# Tuning a nanobody against a RelE/ParE family toxin

The target is a RelE/ParE family toxin from a type II toxin-antitoxin system of Methanosarcinales. The binding site runs along a strand near its N-terminus and takes in neighbouring helices, strands and loops.

Target sequence: MTYRVVTTPRFEKETKVLFKKDPVLFNRFKKAATSIRDNPECGKPLRNVLKGYRRVHVGHFVLIYEIDGDNNIITLVSFTHHDKAY

Starting nanobody, 118 residues: QVKLEESGGGLVQAGGSLRLSCAASGSTIGDLDTGWFRQAPGKEREFVADIRGKDGSLYYADSVKGRFTIYRDNYKNTVYLQMNSLKPEDTAVYYCNADDGDTFLAYWGQGTQVTVSS

All structures and effects here are computed rather than measured, with each effect resting on how a predicted interface is rated. Numbering is sequential along each chain and follows no antibody scheme.

At the start, binder residues Asp33, Asp50, Arg52 and Asn97 gather around target Arg4, while the binder's Phe104 lies between target Val5 and a helix. Each variant mutates the current lead, the best nanobody so far.

## Variant 1

Q: What does Arg52→Leu + Asn97→Gln + Thr103→Phe do?

A: It is predicted to destabilize the complex. In CDR2, Arg52 hydrogen-bonds to the backbone of target Asn71 and Asn72, which a leucine side chain cannot do. In CDR3, Asn97 bonds to target Arg4, while Thr103 only grazes the toxin. The variant has no reliable pose, so lost hydrogen bonds are an inference.

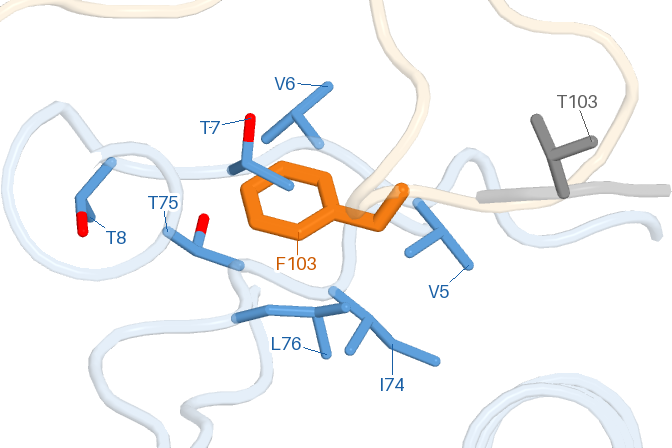
Thr103→Phe overlaid on the lead's pose, with the old side chain gray, the new one orange and target residues, including Val5 to Thr8, blue. Here and below, any dashes link polar atoms that lie close in one sampled model; the description keeps to bonds found in a majority of the models.

## Variant 2

Q: How does Asp50→Ser + Phe104→Pro fare?

A: The modelled interaction gets weaker. Serine lacks the charge for Asp50's salt bridge to target Arg4. Proline constrains CDR3 and removes the aromatic ring lying against target Val5, Phe29 and Ala33. Either could matter, but the new contacts are uncertain.

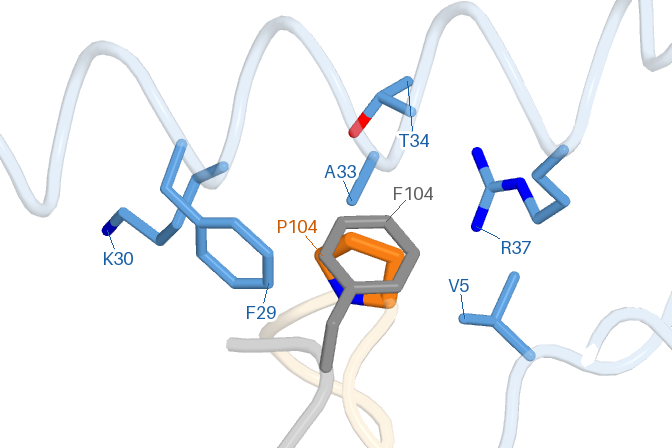
Phe104→Pro beside target Val5, Phe29 and Ala33.

## Variant 3

Q: What about Phe104→Met + Leu105→Val, both in CDR3?

A: This variant is expected to be a weaker binder. Flexible methionine replaces a flat ring, and valine shortens a side chain that touches target Phe19 and Phe26. Hydrophobicity alone may not be enough here, though no dependable pose confirms that.

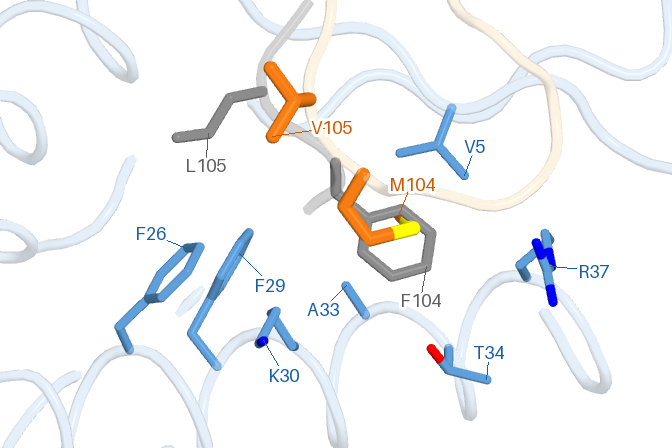
Phe104→Met + Leu105→Val near target Val5, Phe26 and Phe29.

## Variant 4

Q: What follows from Arg52→Tyr + Tyr59→Leu + Phe104→Ile?

A: The set is predicted to impair binding. Tyr59 in CDR2 only brushes target Met1 and Thr2, so the likelier costs are Arg52's hydrogen bonds and Phe104's broad packing, which branched isoleucine may not reproduce. The variant's placement is unresolved.

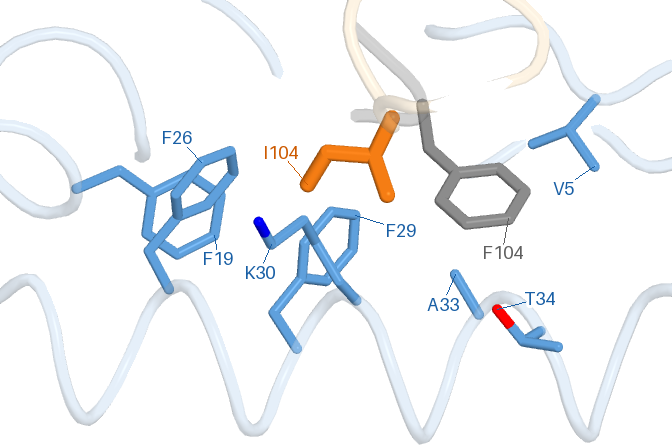
Phe104→Ile overlaid on the lead's pose, near target Val5, Phe26 and Phe29.

## Variant 5

Q: How does Phe104→Leu + Ala106→His compare with the current lead?

A: It is predicted to destabilize the complex. Leucine offers the target helix less surface than phenylalanine, and histidine adds bulk where Ala106 just reaches target Thr7 and Glu12. Without a trustworthy pose, both explanations remain tentative.

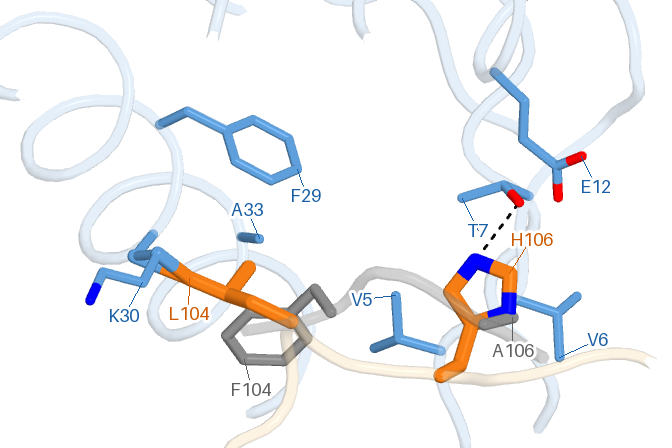
Phe104→Leu + Ala106→His with target Thr7, Glu12 and Phe29.

## Variant 6

Q: What happens with Asp33→Gln + Gly35→Tyr in CDR1?

A: The modelled interaction weakens. Asp33 rests against target Arg4 and bonds to it through the backbone, with Gly35 close by. Losing a negative charge and adding a large ring may disturb the arginine's surroundings, although the new arrangement is unclear.

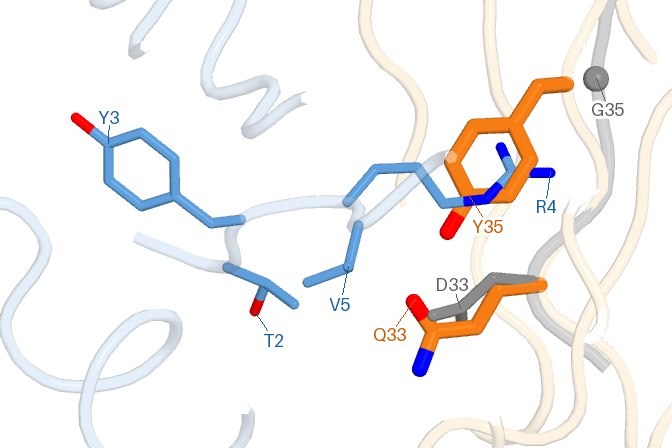
Asp33→Gln + Gly35→Tyr overlaid on the lead's pose, beside target Thr2 to Val5.

## Variant 7

Q: What is the effect of Thr34→Val + Ala106→Ser?

A: The pair is predicted to improve binding and becomes the current lead. Val34 in CDR1, like the threonine before it, hardly meets target Arg4. Ser106 turns alanine's glancing contact into packing and a hydrogen bond with target Thr7. A small polar side chain plausibly suits that threonine, though neither mutation is tested alone.

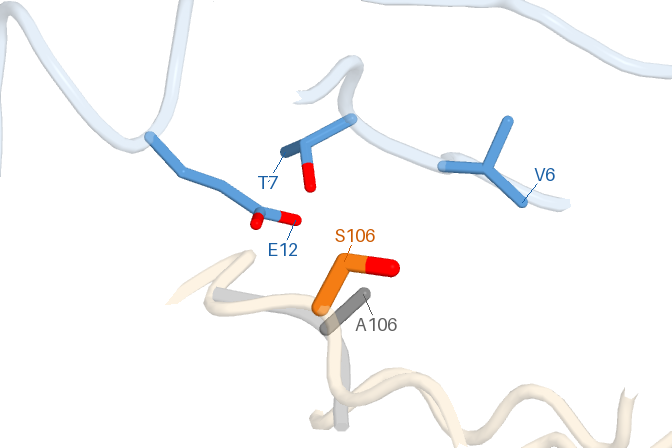
Ala106→Ser beside target Val6, Thr7 and Glu12.

## Variant 8

Q: Where does Asp33→Glu + Gly35→Tyr + Arg52→Glu take the design?

A: It is expected to be a much weaker binder. In the current lead, Arg52 bonds to the backbone of target Thr2, Asn71 and Asn72, and glutamate cannot donate such bonds. The other mutations may crowd target Arg4, but no convincing pose emerges.

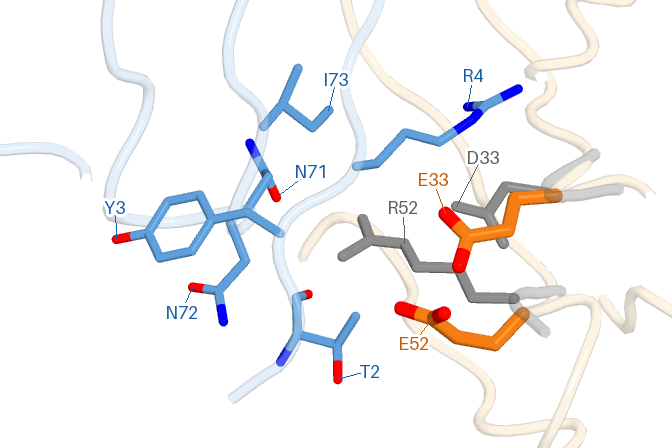
Arg52→Glu + Asp33→Glu overlaid on the lead's pose, near target Arg4, Asn71 and Asn72.

## Variant 9

Q: What comes of Gly35→Ser + Asp50→Trp + Ala98→Arg?

A: The modelled interaction gets far weaker. Tryptophan removes CDR2's salt bridge to target Arg4, which Gly35 and Ala98 only skim. The geometry is uncertain, but losing an acid while adding bulk and positive charge probably makes this region less welcoming to arginine.

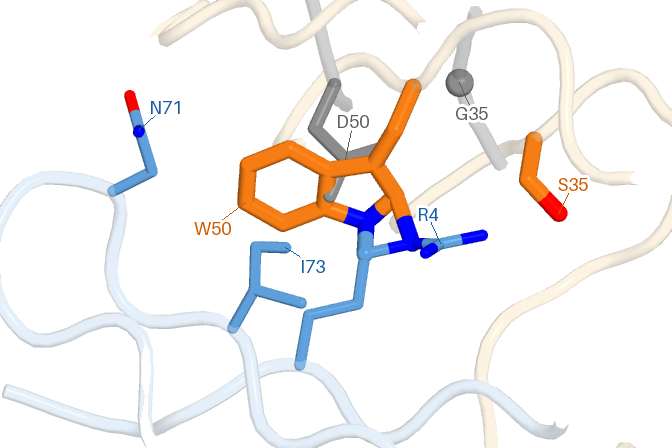
Asp50→Trp + Gly35→Ser with target Arg4, Asn71 and Ile73.

## Variant 10

Q: How does the complex respond to Asp50→Tyr + Asp99→Ser + Phe104→Trp?

A: These mutations are predicted to destabilize it greatly. The Asp50 salt bridge goes again, as does the Asp99 side chain in CDR3, where the lead touches target Arg4 and Val5. Tryptophan may also be too large for Phe104's niche, though the variant cannot be placed reliably.

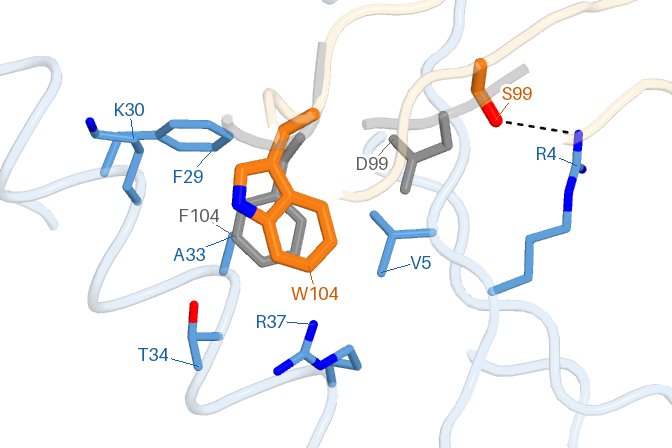
Phe104→Trp + Asp99→Ser near target Arg4, Val5 and Phe29.

## Variant 11

Q: What does Asp33→Trp + Tyr59→Gln + Asp102→Gln do?

A: Predicted binding is essentially unchanged, so the current lead stays. Trp33 keeps the backbone bond to target Arg4 and spreads onto target Thr2 and Tyr3. Gln59 bonds to the backbone of target Asn71, while binder position 102 still only grazes target Lys30. Elsewhere, Asp99 gains a salt bridge to target Arg4 and Ser106 loses its packing against target Thr7. Gains and losses may cancel.

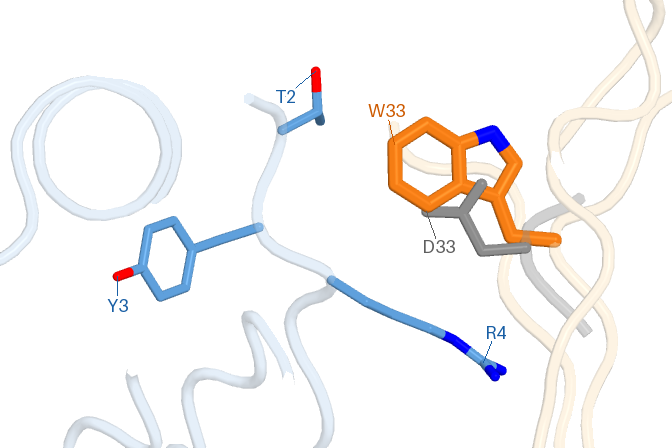
Asp33→Trp beside target Thr2, Tyr3 and Arg4.

## Variant 12

Q: What about Leu32→Tyr + Asp100→Lys + Leu105→Arg?

A: This variant is expected to be a much stronger binder and becomes the current lead. None of these positions holds a steady target contact in the preceding lead, not even Leu105. Tyr32 and Lys100 still make none, and Arg105 sits near target Lys16, normally an unfavorable pairing of charges.

Direct contacts therefore do not explain the gain, which may come from CDR3 settling differently. Asp99 gains a salt bridge to target Arg4, and Ser106 adds backbone hydrogen bonds to target Thr7 and Glu12. Meanwhile, Phe37 leaves target Ile73, Arg52 releases target Thr2, and Asn97 loses its backbone bond to target Arg4.

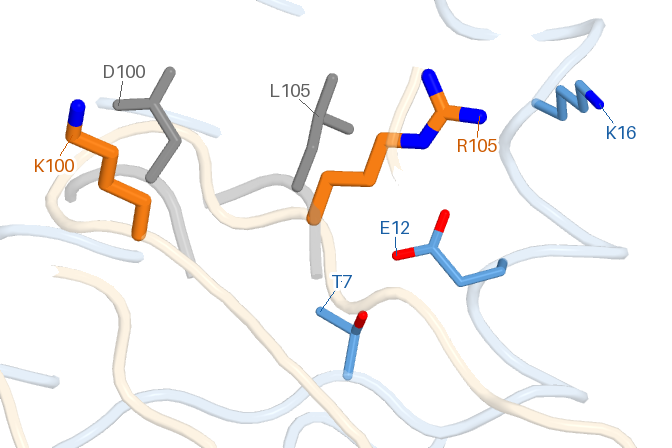
Leu105→Arg + Asp100→Lys with target Thr7, Glu12 and Lys16.

## Variant 13

Q: How does Arg52→Asn + Tyr59→Met in CDR2 fare?

A: It is predicted to impair binding severely. In the current lead, Tyr59 leans on target Asn71, and Arg52 bonds to that same loop's backbone. Asparagine may be too short to reach it, and methionine lacks tyrosine's flat face. The resulting contacts are unresolved.

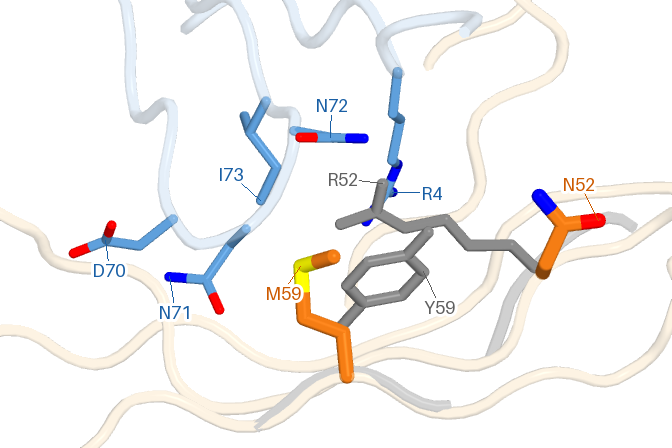
Arg52→Asn + Tyr59→Met overlaid on the lead's pose, near target Arg4, Asn71 and Asn72.

## Variant 14

Q: What happens with Arg52→Lys + Asn97→His?

A: The modelled interaction becomes much weaker. Lysine keeps the charge but lacks arginine's flat, branched hydrogen-bonding tip, and histidine may not preserve Asn97's bond to target Arg4. With paired mutations and no firm pose, the cause could be either.

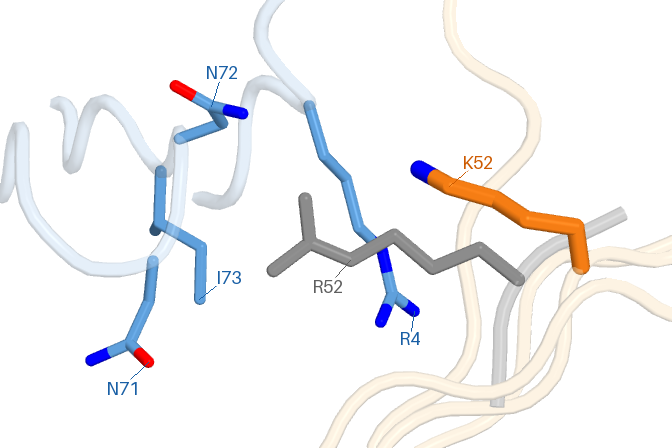
Arg52→Lys beside target Arg4, Asn71 and Asn72.

## Variant 15

Q: What is the effect of Asp50→Phe + Ser106→Phe?

A: The pair is predicted to destabilize the complex sharply. Nonpolar rings replace both the acid that pairs with target Arg4 and the hydroxyl beside target Thr7. They probably fit these polar spots poorly, though the model offers no dependable arrangement.

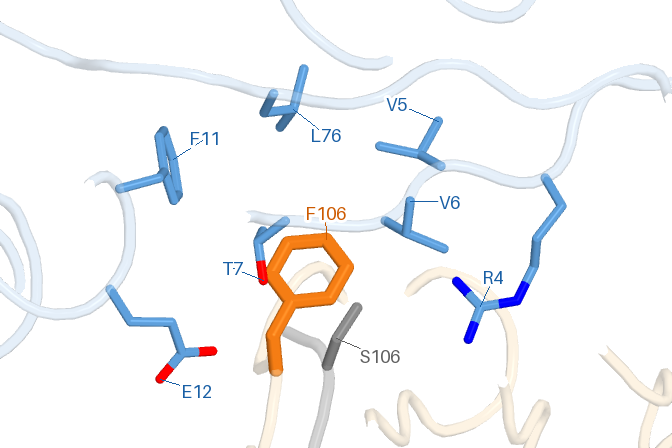
Ser106→Phe near target Thr7, Phe11 and Glu12.

## Variant 16

Q: How does Arg52→Thr + Ser106→Lys compare with the current lead?

A: It is expected to be a far weaker binder. Threonine probably cannot span the gap that Arg52 bridges to the target loop, while lysine may be too long for Ser106's place against target Thr7. Its own binding geometry is uncertain.

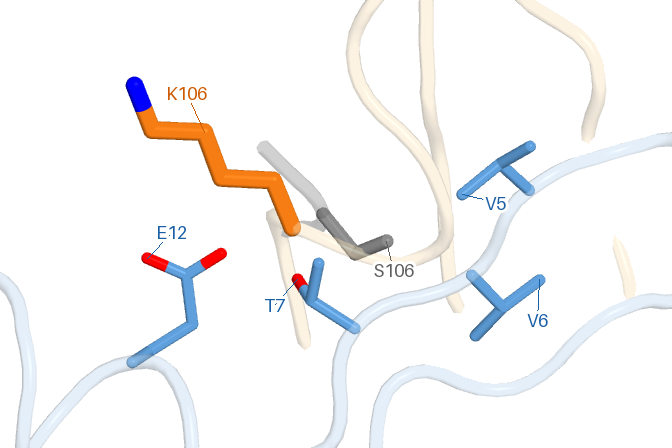
Ser106→Lys overlaid on the lead's pose, beside target Val6, Thr7 and Glu12.

## Variant 17

Q: What follows from Val34→Gln + Arg52→Ser + Phe104→His?

A: The set is predicted to impair binding greatly. Val34 has little target contact, but serine likely forfeits Arg52's reach, and histidine brings a more polar ring to the patch around target Val5 and Phe29. No reliable pose separates these effects.

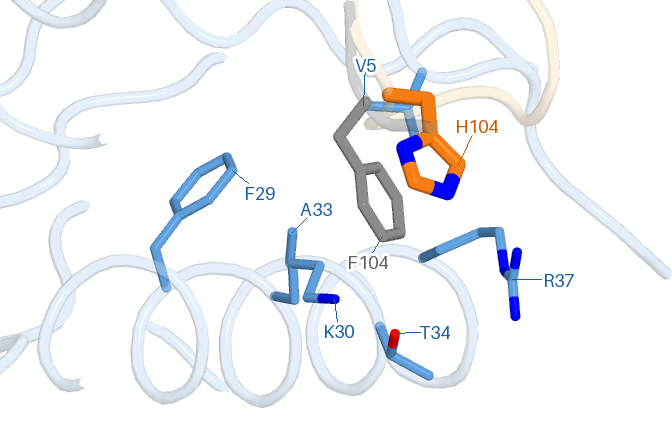
Phe104→His overlaid on the lead's pose, near target Val5, Phe29 and Ala33.

## What this target wants from a binder

The best design is variant 12, carrying Leu32→Tyr + Thr34→Val + Asp100→Lys + Leu105→Arg + Ala106→Ser. It is expected to be a much stronger binder than the starting nanobody, and its interface is predicted with moderate confidence.

Final sequence: QVKLEESGGGLVQAGGSLRLSCAASGSTIGDYDVGWFRQAPGKEREFVADIRGKDGSLYYADSVKGRFTIYRDNYKNTVYLQMNSLKPEDTAVYYCNADKGDTFRSYWGQGTQVTVSS

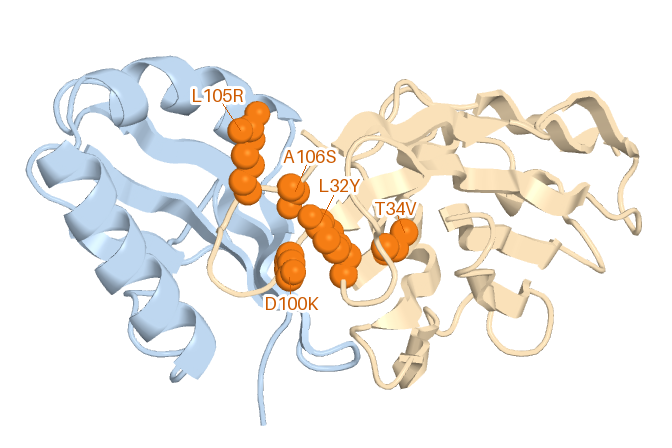
The final complex, with the target pale blue, the binder pale orange and side chains that differ from the start as orange spheres.

Every variant combines mutations, so preferences at single positions are inferences. The predictions favor an acidic, polar setting for target Arg4, with salt bridges from Asp50 and Asp99 and a hydrogen bond from Asn97. Binder position 33 bonds through its backbone and appears more tolerant, accepting tryptophan in one combination.

They also favor arginine at binder position 52 to reach target Asn71 and Asn72, phenylalanine at 104 between target Val5 and the helix, and a small hydroxyl side chain at 106 beside target Thr7. In the framework, the untested Phe37, Phe47 and Trp108 supply aromatic packing across target Val6, Pro9 and Ile73. The binder's Tyr32, Lys100 and Arg105 are favored as a group, for reasons that remain unclear.

The predictions argue against replacing the binder's Asp50, Arg52, Asn97 or Phe104, or adding bulk at positions 35 and 106. They favor keeping the polar contacts along the target strand uncrowded, with a well-fitted aromatic ring alongside.